The target is a predicted N-formylglutamate amidohydrolase from Pseudomonadota.

Target sequence: MVLSDDDAVNVRVSRGEAGSAIVLVCEHASAHIPAALNDLGATPEALRSHVAWDPGAMAVAEHLSQALDAVLVSATVSRLVYDCNRPPTAPDAMPARSEAYELPGNRDLSDAARQARVARYYTPFRDRLAAEVARRSEAIVITVHSFTPVFHGVVRDVEIGILHDSDSRLADAMLQVAGGHDVRRNVPYGPEDGVTHTLREHAIRHGHLNVMIEVRNDLIADAASQAAMAQTLTGWISRALESLGVAACRA

Starting binder sequence: SDDEDDREYARQLAQMTQQFNRQYQELLARNPGNGRDARRARRQFLAQIRKAMEDFQRRYRERRR

A model of the two together, with the target as the first chain:
């Protein structure tokens, strides 16, 4: 999805009238950097790469939203501007470097500049997601991400990660029904990597079912693959919720 | 020094990772879809990357001996 550079709010809600208790989240949906930030001084290669966003994740999330009749909350600017899956205190919320890529526009930010980023890009996302979750007495929070097969010199064979923090109920149920892929618990990342902020902030603190899904991005590189992955994940999510005795459509 | 060697190793590993990710994305663009040929090309390329990375890392460990 391409956003206009009009200083729009860093959150989009798709299917806002959806009937499901499921709230889908895609924090790394866009590679867009507002023009005022001068590309953060990053190279064009960095801005096109997986460090700027999660390729294919938003497309999969959109298919899931349609198939599950679920609201989808997504960020509209790059995680390099502000990673909405990080609290403001995290050093990597506004990283000066991501893998081999330097991000000079994030280097040595003053406290005032950091606060402006938080107010401009994080707070609107946080508050709108919280509002969508609050509209459902028993919300089910599912975040959708993708990851690169080659990372820090390692080829990662895992195809789909079912990630969780302290509340593993939905992850456990999904792992019991998952098949046809190399599916692993908390691989390639887990809570020790600081990647579960959205789950903690919006689900765990309220007792809501939750899970974070990571798909290796080469498996969702084109429209047909994205649709097929979404169909697979729809099946796992539906069967997992059924096994937990949860009616997703009762919002 | 050992510290300088470790920093140079880390720089080279990061550059190799970046290069391979770029090449893999180019391969995905040239081989769209999920047909047999596309899956074979991906599998073959990832196997080549794995071997290259393992060889590089092994050579570094051998220099540290």
């Amino acid at each position: 999805m391409v956003l206009s550079d009009d200083d729009a709010v860093n959150v989009r809600v798709s299917r806002g009238e959806a009937g499901s208790a499921i709230v889908l989240v895609c924090e790394h949906a866009s590679a867009h950097i507002p023009a005022a930030l001068n590309d953060l001084g990053a190279t064009p290669e960095a801005l096109r790469s997986h460090v700027a966003w999660d390729p294919g994740a938003m497309a999969v999330a959109e298919h899931l939203s349609q198939a599950l009749d679920a609201v989808l909350v997504s960020a509209t600017v790059s995680r390099l501007v502000y990673d909405c899956n990080r609290p403001p205190t995290a050093p990597d919320a506004m990283p000066a470097r991501s893998e081999a890529y330097e991000l000079p526009g994030n280097r040595d930010l003053s406290d005032a500049a950091r606060q402006a980023r938080v107010a401009r890009y994080y707070t609107p996302f946080r508050d709108r997601l919280a509002a969508e979750v609050a509209r459902r007495s028993e919300a089910i929070v599912i975040t959708v991400h993708s990851f690169t097969p080659v990372f820090h010199g390692v080829v990662r064979d895992v195809e789909i990660g079912i990630l969780h923090d302290s509340d593993s109920r939905l992850a456990d149920a999904m792992l019991q029904v998952a098949g046809g892929h190399d599916v692993r618990r908390n691989v390639p990342y887990g809570p020790e990597d600081g990647v579960t902020h959205t789950l903690r902030e919006h689900a765990i603190r309220h007792g809501h079912l939750n899970v974070m899904i990571e798909v290796r991005n080469d498996l969702i590189a084109d429209a047909a693959s994205q649709a097929a992955m979404a169909q697979t994940l729809t099946g796992w999510i539906s069967r997992a919720l059924e096994s937990l005795g949860v009616a997703a459509c009762r919002a | 020094s050992d510290d300088e060697d470790d920093r140079e190793y880390a720089r080279q590993l990061a550059q190799m990772t970046q290069q391979f990710n770029r090449q893999y994305q180019e391969l995905l663009a040239r081989n769209p879809g999920n047909g047999r040929d596309a899956r074979r090309a991906r599998r073959q390329f990832l196997a080549q990357i794995r071997k290259a990375m393992e060889d590089f890392q092994r050579r570094y460990r051998e220099r540290r001996r």

All structures and binding effects here are computed and would need experiments to confirm them.

## Step 1: Positions 13 and 53

Would swapping the starting binder for the L13D, M53R variant improve predicted binding? No, it is a large setback. In this parent sequence, L13 in helix 1 rests against the target's H152 and G153, and M53 in helix 2 also covers G153. The variant cannot be placed reliably on the target, perhaps because charged groups are costly to bury where nonpolar ones sat.

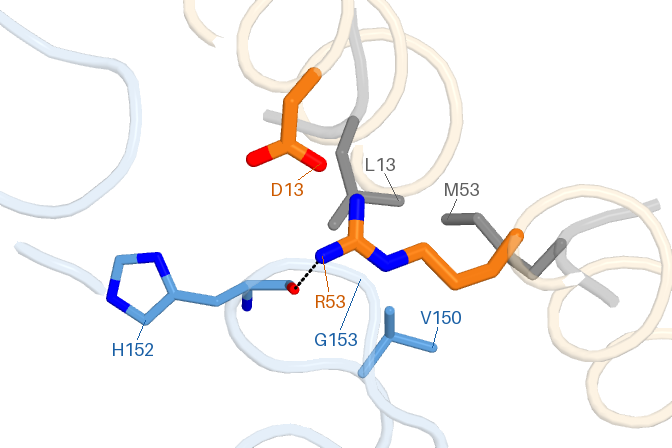
L13D and M53R near target V150, H152 and G153, with old side chains gray, new ones orange and target residues blue. Dashes in these pictures mark polar contacts in a single prediction; the text counts only contacts that most of the models share.

## Step 2: Positions 28 and 42

Say we engineer L28I and R42E into the binder: is the prediction a gain, a loss or no real change? A large loss, with no dependable binding arrangement. The parent's L28 leans on the target's D218, which R42 only grazes. Glutamate might repel that aspartate, though the isoleucine could also contribute.

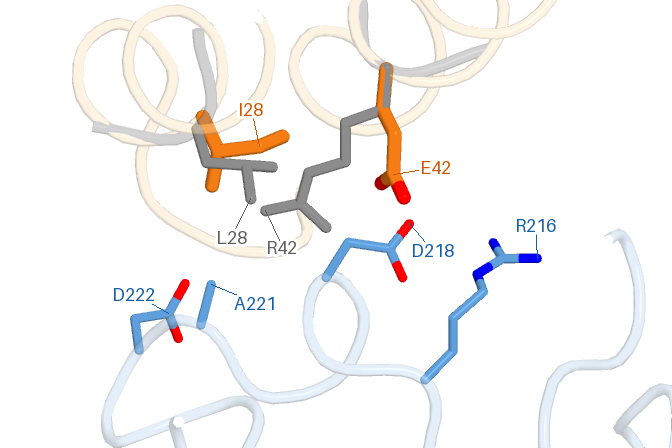
L28I and R42E, laid onto the earlier design's pose, near target R216, D218, A221 and D222.

## Step 3: Positions 22 and 50

Do R22M and R50L make the binder bind better in the model? No, it binds far worse. The parent's R22 forms a salt bridge with target E45, while R50 pairs with target D157 and lies against V155. Uncharged side chains cannot form these bridges, which may explain why the variant's placement becomes uncertain.

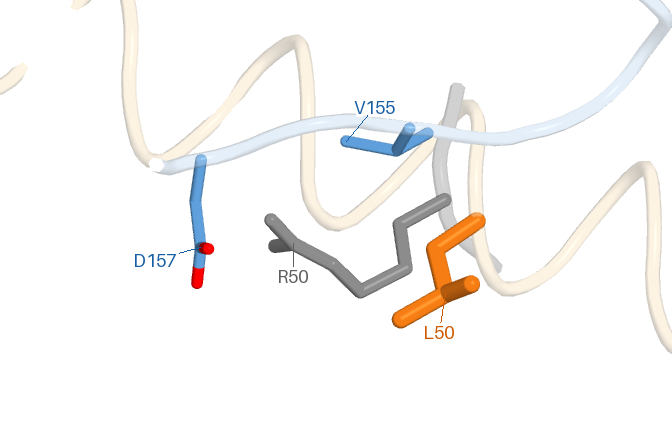
R50L beside target V155 and D157.

## Step 4: Positions 17 and 44

Is predicted binding lower or higher after T17S and Q44E? Neither; it is essentially the same. Like threonine, the binder's S17 nestles against target V150 and F151 and hydrogen-bonds to the G153 backbone, and it adds a bond to the H152 backbone. Binder position 44 stays clear of the target. The parent sequence is kept.

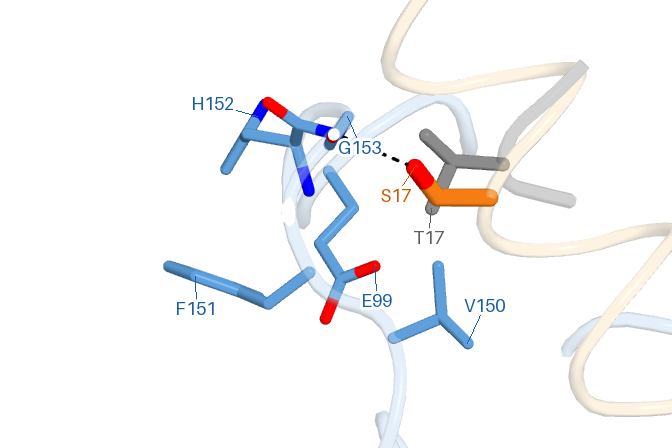
T17S among target E99, V150, F151, H152 and G153.

## Step 5: Positions 17 and 18

Would the T17L, Q18Y variant hurt the binder's predicted grip? Yes, it would weaken it. Leucine has no hydroxyl to bond with the target's G153 backbone and only brushes that residue. Tyrosine skims target Y101, where Q18 both packed and hydrogen-bonded. The binder's N21 also loses its hydrogen bonds, suggesting that the bulkier pair displaces helix 1.

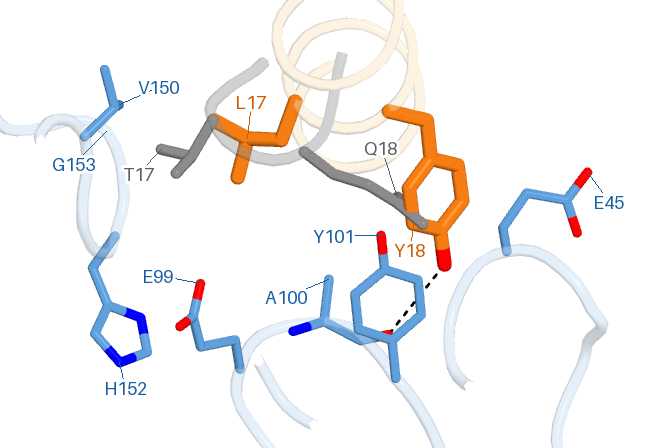
T17L and Q18Y near target A100, Y101, V150 and G153.

## Step 6: Positions 21 and 57

Is it true that N21D and Q57L would leave predicted binding unaffected? No, it would drop. The parent's N21 hydrogen-bonds to target T148 and the V150 backbone, whereas aspartate makes only glancing contact with S49, H50 and Y101. Leucine forfeits Q57's bond to the target's G153 backbone, and the binder's T17 loses its bond there too. Removing the amides, which can donate hydrogen bonds, may loosen this network.

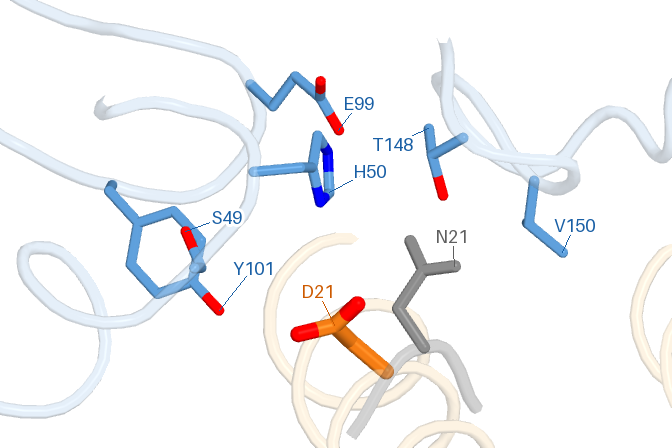
N21D near target S49, H50, Y101, T148 and V150.

## Step 7: Positions 21 and 28

Would trading the parent sequence for the N21S, L28M variant improve predicted binding? No, it is a lateral change, and the parent stays. The short serine hardly reaches target V150 and loses N21's hydrogen bonds, while M28 keeps leucine's contact with target D218. New contacts may compensate: binder R42 forms a salt bridge with D218, and binder N34 and L46 meet target L219 and P149, respectively.

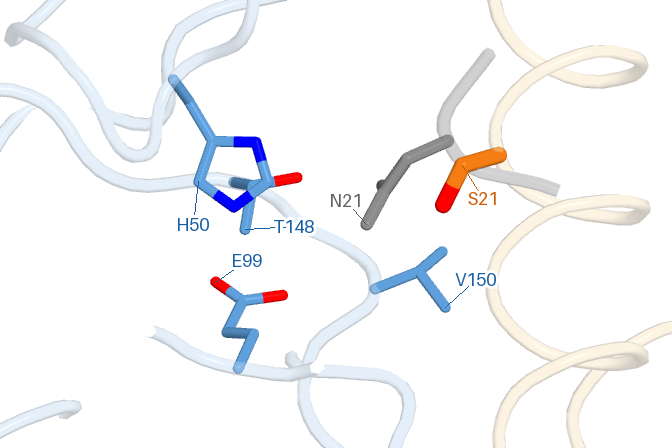
N21S near target H50, E99, T148 and V150.

## Step 8: Positions 25 and 42

Say we introduce Q25M and R42Y: gain, loss or no real change in predicted binding? A loss. Binder position 25 is at the fringe of target N217 either way, and tyrosine gives up R42's faint contact with target D218. Such small contact changes explain little, although losing a positive charge near that aspartate could matter.

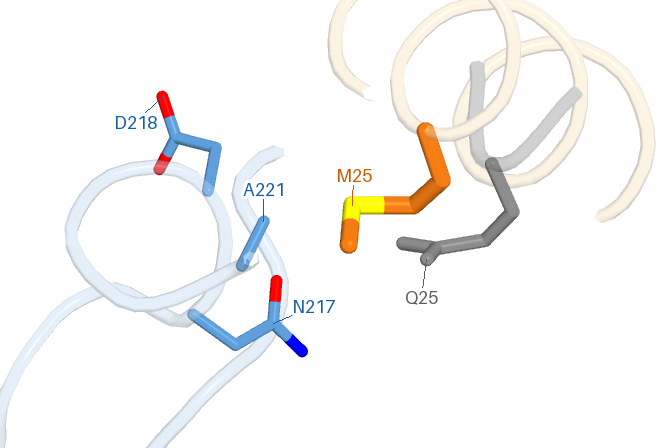
Q25M near target N217, D218 and A221.

## Step 9: Positions 22 and 33

Do R22K and G33P raise predicted binding? No, they lower it. Lysine keeps the charge but scarcely reaches target E45, so the salt bridge goes. In the binder's loop, the G33 backbone hydrogen-bonds to target D222; proline, which lacks a backbone NH, sits against A221 instead. Either loss could be responsible.

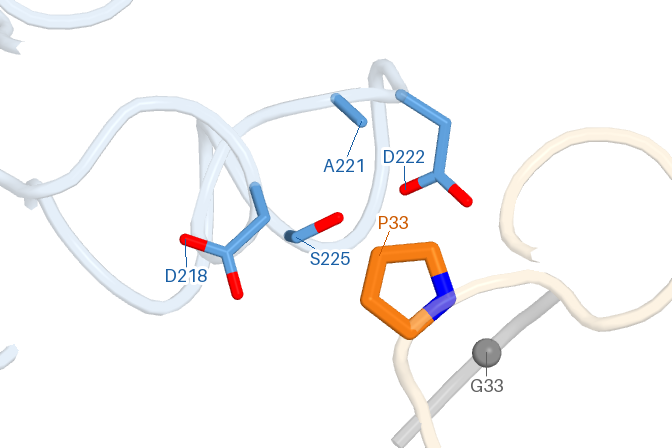
G33P, with the old binder laid onto the new pose, near target D218, A221, D222 and S225.

## Step 10: Positions 42 and 50

Is computed binding lower or higher after R42D and R50K? Much lower, and the model finds no convincing placement. As in step 2, an acid replaces the binder arginine near target D218, so repulsion is plausible. The shorter lysine may also be a poor substitute for R50 against target V155 and D157.

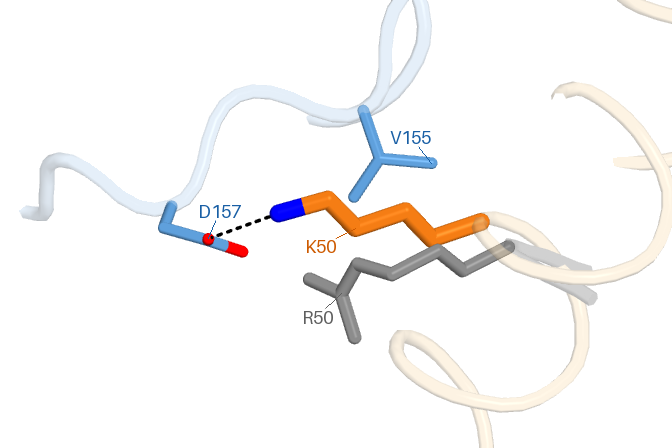
R50K beside target V155 and D157.

## Step 11: Positions 34 and 49

Would N34D and I49V hurt the binder's modelled grip? No, it should hold steady. Valine, branched near the backbone like isoleucine, preserves the packing with target V150 and V155. The binder's loop loses N34's marginal contact with target S225, and its Q57 loses the G153 bond, at no clear net cost. Neither mutation is kept.

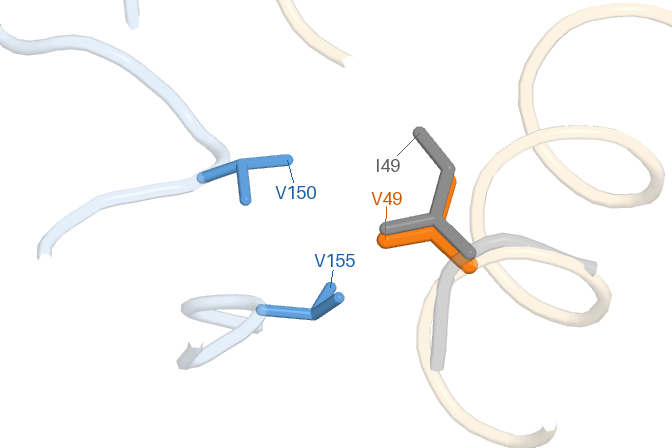
I49V against target V150 and V155.

## Step 12: Positions 25 and 49

Is it true that Q25T and I49L would leave computed binding unaffected? No, it would fall. Threonine loses Q25's light contact with target N217. Leucine still meets target V150 and V155, but binder N21 and Q57 lose their bonds to the target backbone. Leucine's different branching may shift the fit, though position 25 also changed in the unfavorable step 8.

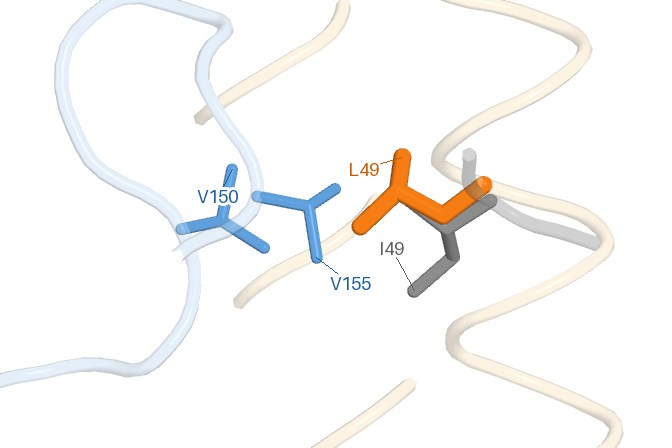
I49L against target V150 and V155.

## Step 13: Positions 18 and 43

Would replacing the parent sequence with the Q18L, R43K variant improve predicted binding? Yes, it is an improvement, and both mutations carry forward. Leucine gives up Q18's hydrogen bond to target Y101 but lies against both A100 and Y101, suggesting that this patch suits a moderately sized nonpolar side chain. Binder position 43 makes no lasting target contact, so L18 is the likelier cause, though it is not tested alone.

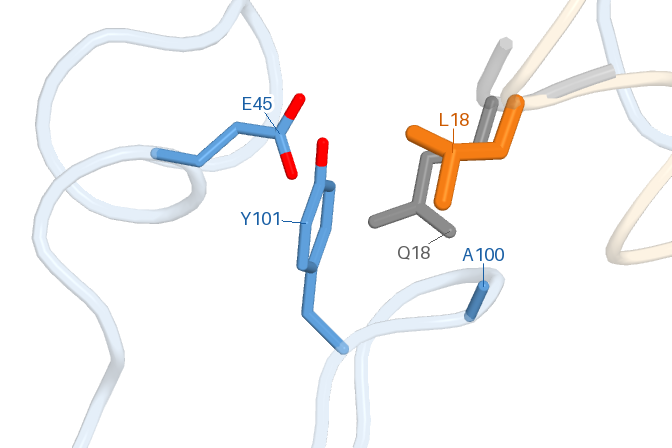
Q18L near target E45, A100 and Y101.

## Step 14: Positions 28 and 53

Say we build L28V and M53L into the new parent sequence: is a gain, a loss or no real change expected? A gain, and both are retained. V28 still touches target D218, and L53 still covers target G153. Binder N21 gains packing with target V150, and binder R42 hydrogen-bonds to the D218 backbone. The more compact side chains may let the helices settle better.

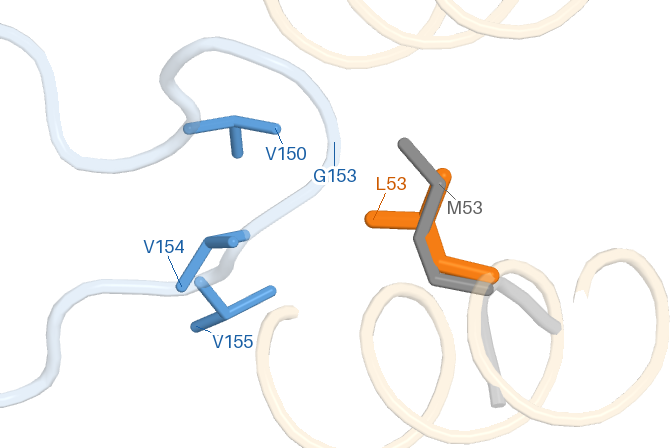
M53L near target V150, G153, V154 and V155.

## Step 15: Positions 28 and 49

Do V28H and I49W make the binder bind better, according to the prediction? No, far worse, with no trustworthy placement. The parent's V28 adjoins target D218, and I49 fits against target V150 and V155. Rings may crowd these sites, especially the large tryptophan, but the effects cannot be separated.

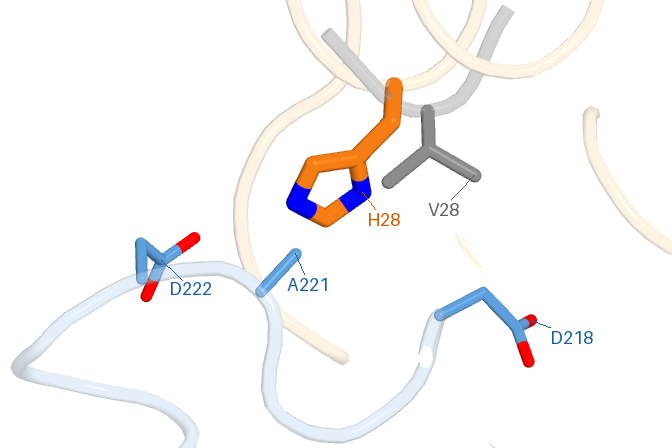
V28H near target D218, A221 and D222.

## Step 16: Positions 17 and 57

Is predicted binding lower or higher after T17S and Q57K? Higher, and this variant becomes the parent sequence. S17 again adds a bond to the target's H152 backbone, and K57 hydrogen-bonds to the G153 backbone, which Q57 was by now only skirting. Binder L18 extends to target E99, although binder V28 and R42 lose contacts with D218, and N34 with L219. T17S brought no gain in step 4, so K57 or the changed surroundings may make the difference.

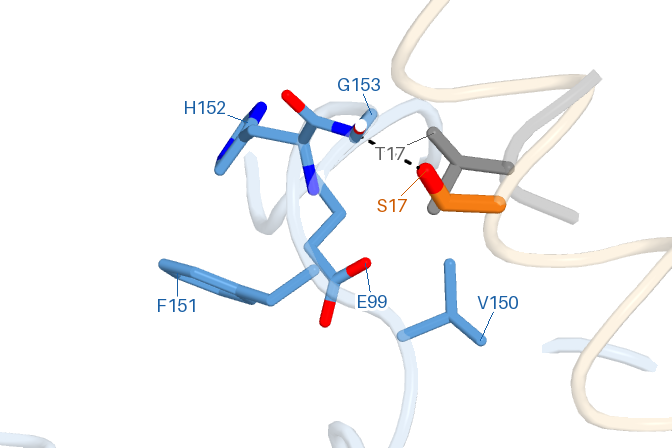
T17S among target E99, V150, F151, H152 and G153.

## Step 17: Positions 46 and 53

Would L46Q and L53I hurt the binder's expected grip? No, it should stay about level. Glutamine keeps L46's contact with target V155, and isoleucine covers target G153 as leucine did. Binder N34 and R42 regain their contacts with target L219 and D218 without clear benefit, so the parent sequence stays.

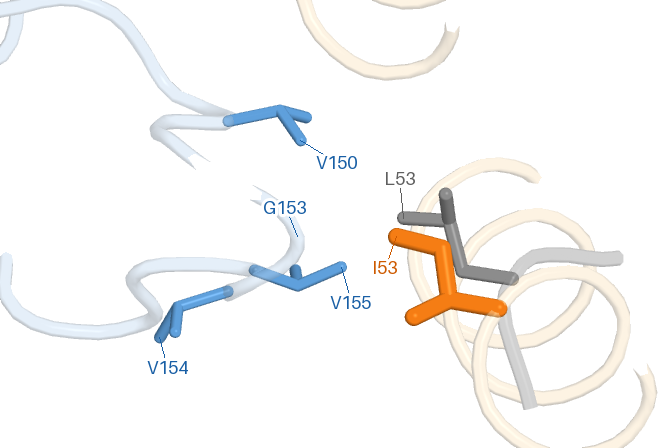
L53I near target V150, G153, V154 and V155.

## What the target favors

The best design comes from step 16 and carries T17S, Q18L, L28V, R43K, M53L and Q57K. It is predicted to bind far better than the start, with a confidently modelled interface.

Final binder sequence: SDDEDDREYARQLAQMSLQFNRQYQELVARNPGNGRDARRARKQFLAQIRKALEDFKRRYRERRR

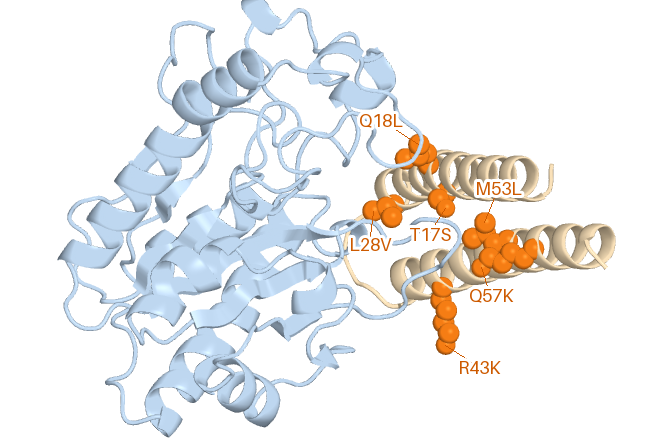
The final complex, with the target pale blue, the binder pale orange and side chains that differ from the start as orange spheres.

The interface centers on the target's loop from T148 to D157. Along it, the predictions favor mid-sized nonpolar side chains: binder L13 and leucine or isoleucine at 53 over G153, and isoleucine or valine at 49 against V150 and V155. Hydrogen bonds to this loop's backbone come from a small hydroxyl residue at binder position 17, asparagine at 21 and lysine at 57, though serine at 21 is tolerated alongside L28M.

Around that center, the predictions favor binder L18 against target A100 and Y101, and arginines at 22 and 50 for target E45 and D157. Binder Y24 contacts target P149 and D218 but is never varied, while G33 offers its backbone to target D222.

Because the mutations come in pairs, individual blame remains uncertain. Still, the predictions argue against charges at binder positions 13 and 53, bulky residues at 17, aspartate at 21, rings at 18, 28 or 49, proline at 33, acids at 42, and replacing R22 or R50, even with lysine.